Interviewer: The target is a PTS EIIA type-2 domain-containing protein from a Chthoniobacterales bacterium.

Target sequence: MSALLSEILDPKLVILELREETAAEAILEIVERLRDHGLVQDYYRLADAVMEREGRTSTNTGEGVAFPHARTDLVDRIILGIGRSTAGIRFGHSKDLVHLIFLVGVPQRRVTDYLVCVGALARVVKEKTRRDALMAATTAEEFVEQLREGAHLVE

Starting binder: MLERLARFFLERARRKPPEDREAAERLAREYYEKAKRLGGEAGKELLASYVFAFFNFVDDEEAMERVRELARE

The predicted pose of the binder on its target:
């Protein structure tokens, strides 16, 4: 089960410090990273779909984490891009800032893939100790290893 | 407690498209038993995480709020 999450976790898709300060701009920054590594061709449409979904009901968990996503056939498999913000970014109307952004694109027929990956991620980052370790990571490789370790432990 | 959360999850998921409902049923079968073995607050937290992910994915804000209420009980 967590094997799927381990397969899509890639240090190249982790932005250790987002340059952008708004949700829409951060989403685009992450989607551009996915484009740069060949995971999506029509990246503007993916970013628009993610922003549109986020605009309906924010994915801000209230604990410094958000899961902006799109159910779209713009991708042919589940993909995960990750952004970290030390300062925090406002998602929706909540005053609880988001420091860890897990952006997910998933094909329309792959609901189970989304649930397995995001459920495992949510379980891992529910632990404050893990969130603190993710914020303290100094390399993308270290960041991903923290997630992989957490995913194995919640299994 | 766990049973109420699982029952709400499956009853609400029945209102969703068939593939989403089927995915919810698979998750409930797998994670409800694991949650029972953990017990206590740890068990509730485990199940609630996956149930929250489901309702977040299908954009059901009302269900997400109900899940939070049930998890606090």
């Amino acid at each position: 089960m967590s094997a799927l999450l381990s397969e899509i976790l890639d240090p190249k898709l982790v932005i250790l410090e987002l340059r952008e300060e708004t949700a829409a701009e951060a989403i685009l920054e992450i989607v551009e990273r996915l484009r740069d590594h060949g995971l999506v061709q029509d990246y503007y449409r993916l970013a628009d779909a993610v922003m549109e979904r986020e605009g309906r009901t924010s994915t801000n968990t209230g604990e410094g984490v958000a899961f902006p996503h799109a159910r779209t056939d713009l991708v042919d498999r589940i993909i995960l891009g990750i952004g970290r913000s030390t300062a925090g970014i406002r998602f929706g109307h909540s005053k609880d800032l988001v420091h860890l952004i897990f952006l997910v694109g998933v094909p329309q027929r792959r609901v189970t893939d989304y649930l397995v990956c995001v459920g495992a991620l949510a379980r891992v980052v529910k632990e404050k100790t893990r969130r603190d370790a993710l914020m303290a990571a100094t390399t993308a490789e270290e960041f991903v290893e923290q997630l992989r370790e957490g995913a194995h432990l919640v299994e | 407690m766990l049973e109420r959360l699982a029952r709400f999850f499956l009853e609400r998921a029945r209102r969703k498209p068939p593939e989403d409902r089927e995915a919810a049923e698979r998750l409930a079968r797998e994670y409800y038993e694991k949650a029972k073995r953990l017990g206590g607050e740890a068990g509730k937290e485990l199940l609630a995480s996956y149930v929250f992910a489901f309702f977040n994915f299908v954009d059901d804000e009302e269900a997400m709020e109900r899940v939070r209420e049930l998890a606090r009980e």

Designer: All structures and binding effects here are computed, not measured, and may be mistaken.

Interviewer: The first mutant is K34->L, in binder helix 2, where the lysine only grazes target E155. What happens?

Designer: The change is predicted to be harmless but no help, so the starting design remains the incumbent, our best so far. Leucine finds no lasting contact, suggesting a peripheral position.

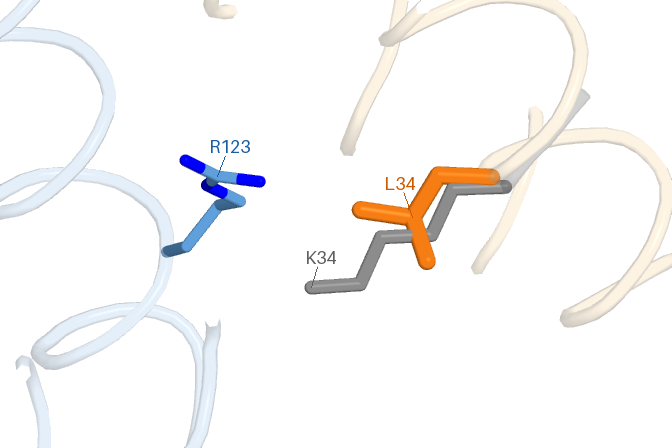
K34->L near target R123, with the old binder overlaid on the new pose, the old side chain gray, the new orange and target residues blue. Each close-up shows one of several predicted models, with close polar atoms joined by dashes; the discussion ignores those that don't recur across predictions.

Interviewer: What about L27->E + F57->Y? Binder L27, in helix 2, rests on target L115; F57, in helix 3, meets target H69, R71, V106, V111 and Y114.

Designer: That is a large predicted loss, with no reliable binding pose. A charge against a hydrophobic residue may be costly, but the added hydroxyl could also matter.

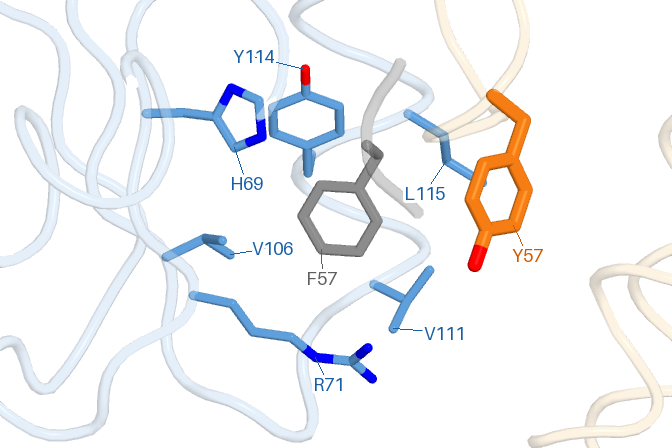
F57->Y, overlaid on the earlier pose, with target H69, R71, V106, V111, Y114 and L115.

Interviewer: And A23->L + K34->Y, both in helix 2? The alanine touches target V111, and the lysine brushes target E155.

Designer: The pair is predicted to be harmful and is dropped. The binder cannot be placed with confidence, so crowding by the larger side chains is only a guess.

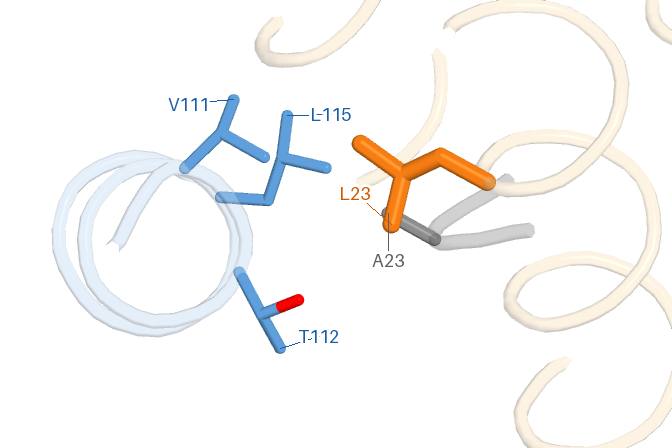
A23->L with target V111, T112 and L115.

Interviewer: Y50->H + F57->L alters helix 3, where the tyrosine lies on target G119 and the phenylalanine on the patch around target V111.

Designer: A predicted gain makes this the incumbent. Histidine still meets target G119, while leucine keeps target R71, V111 and Y114 but gives up H69 and V106. Smaller side chains may seat the helix better, though this mutant cannot separate their effects.

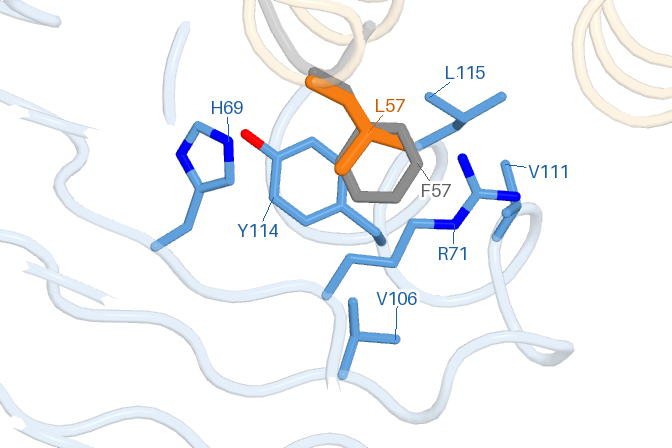
F57->L with target H69, R71, V106, V111, Y114 and L115.

Interviewer: How does F54->D fare? That helix 3 ring sits against target L115.

Designer: It brings a large predicted loss and leaves the pose uncertain. Aspartate probably removes a hydrophobic contact while putting a charge where water cannot easily stabilize it.

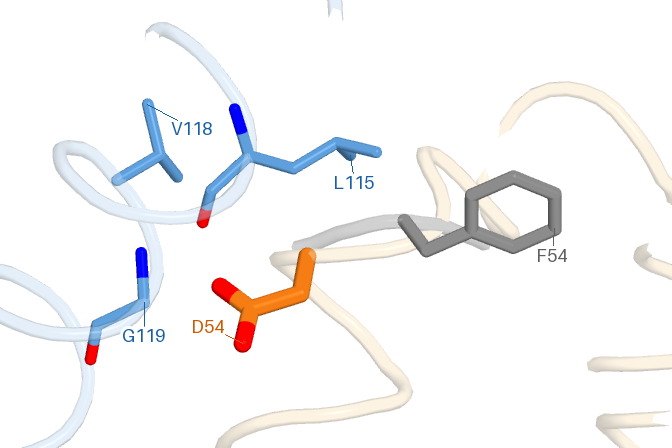
F54->D with target L115, V118 and G119.

Interviewer: In the same helix, L46->F replaces a leucine leaning on target R123.

Designer: The change is predicted to be harmful. No dependable pose emerges to explain it, though a rigid ring may fit less easily beside the arginine.

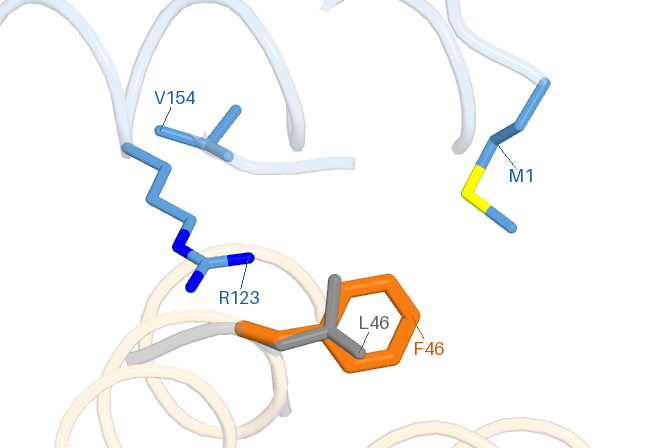
L46->F, overlaid on the earlier pose, with target M1, R123 and V154.

Interviewer: What of N56->L? This helix 3 asparagine has backbone hydrogen bonds to target R53 and H69, plus a hydrogen bond to target Y114.

Designer: The predicted gain is large, and the mutant becomes the incumbent. Leucine retains the backbone bond to target R53 and nestles against target T59 and F67. That nonpolar packing apparently outweighs losing the other bonds and the contact between binder A23 and target V111.

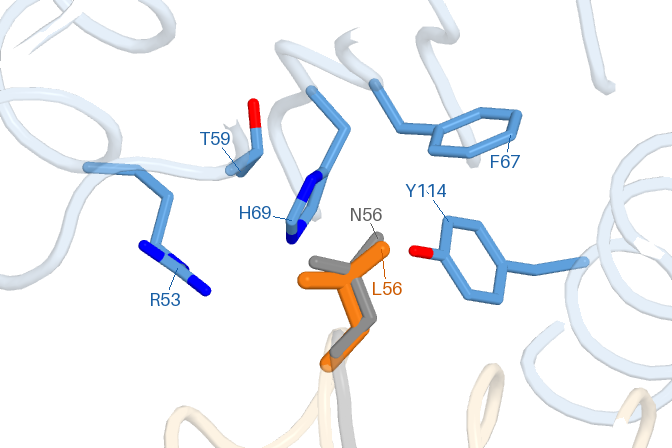
N56->L with target R53, T59, F67, H69 and Y114.

Interviewer: A53->Q lengthens a small helix 3 residue that touches target V118. What follows?

Designer: A large predicted loss. Glutamine keeps that contact and hydrogen-bonds to target Y114, while binder A23 and M64 pick up target V111 and T57, respectively. However, binder H50 loses target V116 and binder L56 loses target F67, so the longer side chain may disturb its neighbors' fit.

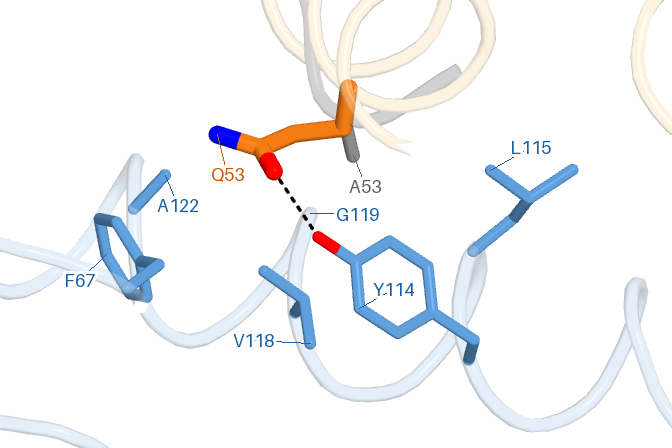
A53->Q with target F67, Y114, L115, V118, G119 and A122.

Interviewer: Take F54->I + L57->F. Binder F54 covers target L115, and binder L57 contacts target R71, V111 and Y114.

Designer: Together they are predicted to be very harmful, and no convincing pose remains. Both positions stay hydrophobic, which suggests that shape matters too.

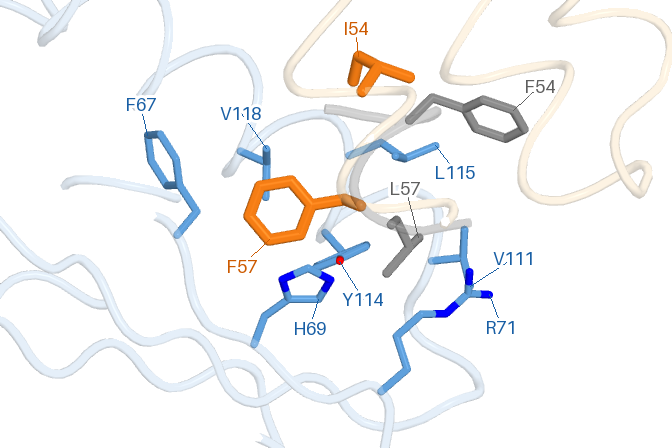
F54->I + L57->F with target F67, H69, R71, V111, Y114, L115 and V118.

Interviewer: A6->V + V67->T changes binder helices 1 and 4, at positions with no steady target contact.

Designer: This pair is predicted to be helpful, and both changes join the incumbent. Neither new residue holds on to the target, although binder A23 regains target V111. An effect through the binder's fold is possible, but the contacts do not settle the cause.

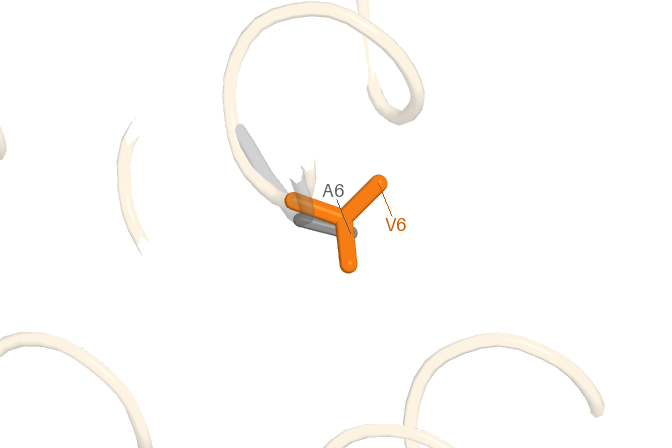
A6->V, with no target residue near enough to draw.

Interviewer: R14->E reverses a charge in helix 1, again without a regular partner on the target. Does it matter?

Designer: It is predicted to be neutral, so the incumbent stays. Glutamate also remains off the interface, and a new hydrogen bond from binder H50 to the backbone of target V116 brings no evident benefit.

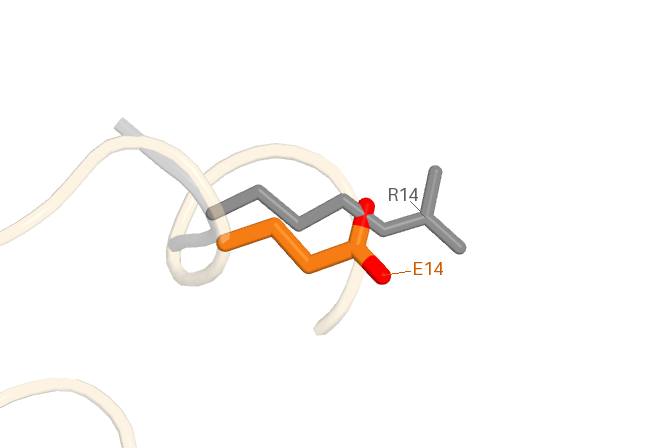
R14->E, with no target residue within drawing range.

Interviewer: What does L57->F do alone, replacing the leucine against target R71, V111 and Y114?

Designer: It gives a large predicted loss, even though phenylalanine keeps those partners and adds target V106. This isolates a preference for leucine in the incumbent. The contacts do not explain it, but the ring may be too bulky for a comfortable fit.

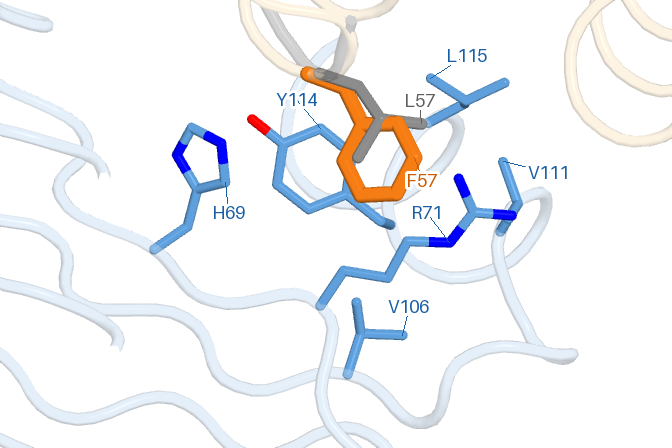
L57->F with target H69, R71, V106, V111, Y114 and L115.

Interviewer: And E45->R + L57->I? The helix 3 glutamate skims target R123, while the leucine occupies the patch just described.

Designer: The result is a predicted loss. Arginine forms a salt bridge with target E127, and isoleucine keeps leucine's partners. Binder E19 gains a salt bridge to target R71 and binder H50 bonds to the backbone of target L115, but binder A23 leaves target V111. Isoleucine's branching near the backbone might fit less well, though either change could be responsible.

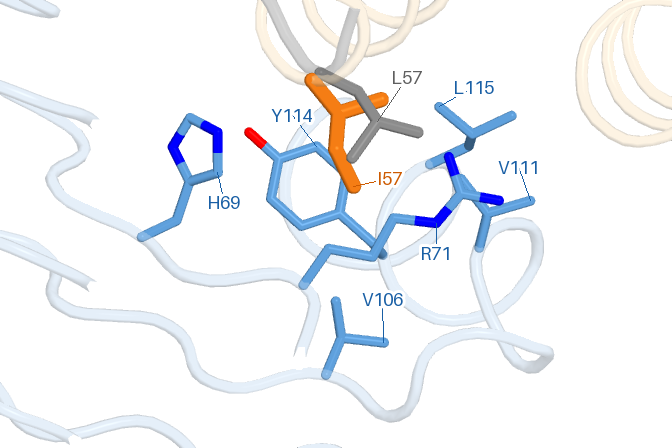
L57->I with target H69, R71, V106, V111, Y114 and L115.

Interviewer: L27->G + L56->R replaces one leucine on target L115 and another on target T59 and F67.

Designer: That is predicted to be strongly harmful. Glycine makes no stable contact; arginine keeps the backbone bond to target R53 and touches target F67 and H69, but not T59. Lost hydrophobic packing, a helix loosened by glycine, or positive charge near target R53 could each contribute.

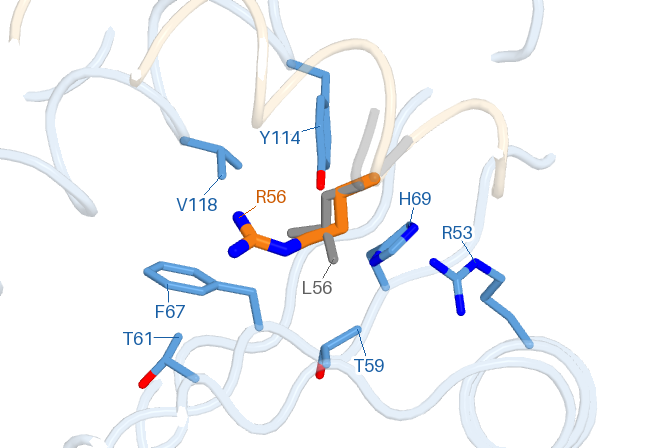
L56->R with target R53, T59, T61, F67, H69, Y114 and V118.

Interviewer: How about A53->I + L57->F? The alanine now meets target L115 and V118, and the leucine target R71, V111 and Y114.

Designer: The predicted loss is large. Isoleucine reaches target F67, V118 and A122, while phenylalanine lies against target H69, Y114 and L115. Binder H50 gains a hydrogen bond to target R123, and binder A23 loses target V111. Added bulk may shift the helix, but L57->F is costly alone, so isoleucine's share is unclear.

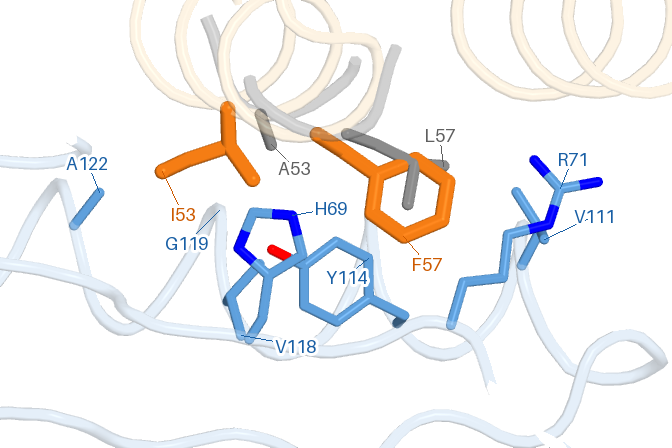
A53->I + L57->F with target H69, R71, V111, Y114, V118, G119 and A122.

Interviewer: D59->W is in a binder loop. The aspartate rests against target R53, forms salt bridges with target R53 and R56, and hydrogen-bonds to target T57.

Designer: Tryptophan is predicted to be very harmful. It lies against both arginines, and binder F52 gains contact with target T61, but the salt bridges and hydrogen bond vanish. Packing probably cannot replace a negative charge at this positive site.

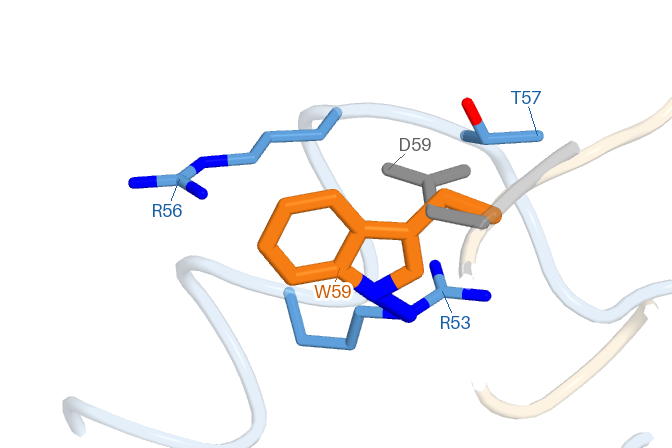
D59->W with target R53, R56 and T57.

Interviewer: Consider L56->E + L57->F. The first leucine touches target T59 and F67, the second target R71, V111 and Y114.

Designer: Here we get a large predicted loss without a trustworthy pose. Glutamate may be poorly suited to lie against target F67, although L57->F could account for the result by itself.

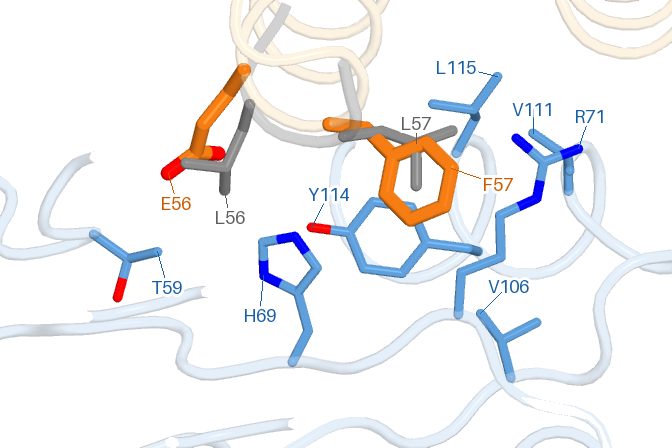
L56->E + L57->F with target T59, H69, R71, V106, V111, Y114 and L115.

Interviewer: In helix 4, E61->L + R68->Q replaces a glutamate against target T57 and an arginine just reaching target T61.

Designer: The combination is predicted to be harmful. Leucine keeps target T57, and glutamine only grazes target K126. Binder H50 bonds to the backbone of target V116, while binder A23 loses target V111. These shifts offer no clear explanation.

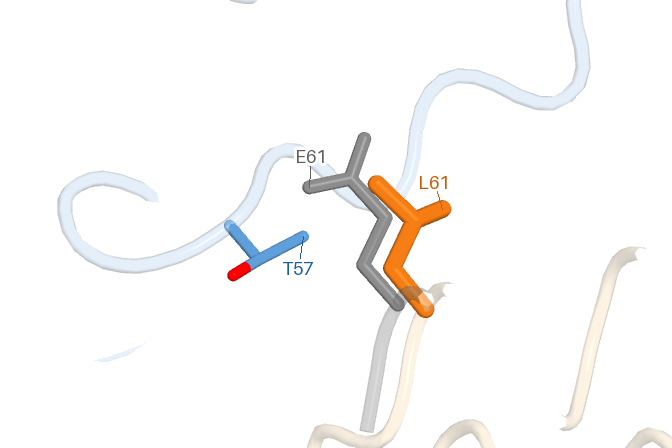
E61->L with target T57.

Interviewer: Which design comes out best overall?

Designer: The incumbent carrying A6->V + Y50->H + N56->L + F57->L + V67->T. It has a confidently modelled interface and a large predicted gain over the start.

Its sequence is: MLERLVRFFLERARRKPPEDREAAERLAREYYEKAKRLGGEAGKELLASHVFAFFLLVDDEEAMERTRELARE

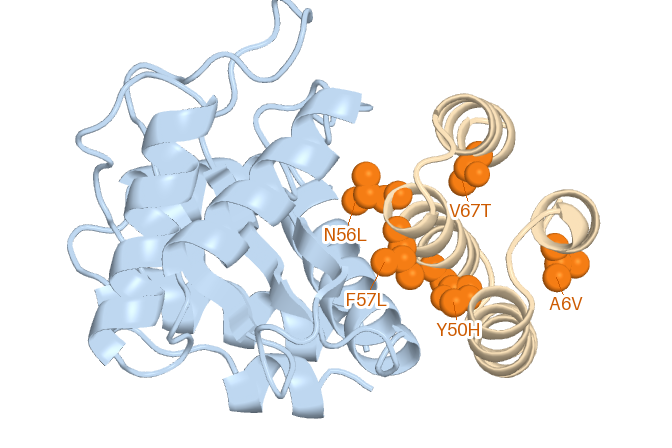
The whole final complex, with the target pale blue, the binder pale orange and side chains that differ from the start as orange spheres.

Interviewer: So what does this target want from a binder?

Designer: The predictions favor a closely fitted hydrophobic face on helix 3. That means leucine at binder position 56 against target T59 and F67, leucine at 57 against target R71, V111 and Y114, and a small alanine at 53 against target L115 and V118. Binder F54 and L27 also cover target L115, with binder A23 on target V111 and binder L46 and S49 on target R123. Around that face, acidic side chains meet arginines: binder D59 pairs with target R53 and R56, and binder D20, never varied, with target R71.

They disfavor phenylalanine at binder positions 46 and 57, glutamine at 53, aspartate at 54, and trading the charge at 59 for bulk. Charges at 27 and 56 also look risky, though they appear only alongside other changes. Extra contacts often accompany a predicted loss here, so matching side-chain size and chemistry to each patch appears to matter more than touching more of the target.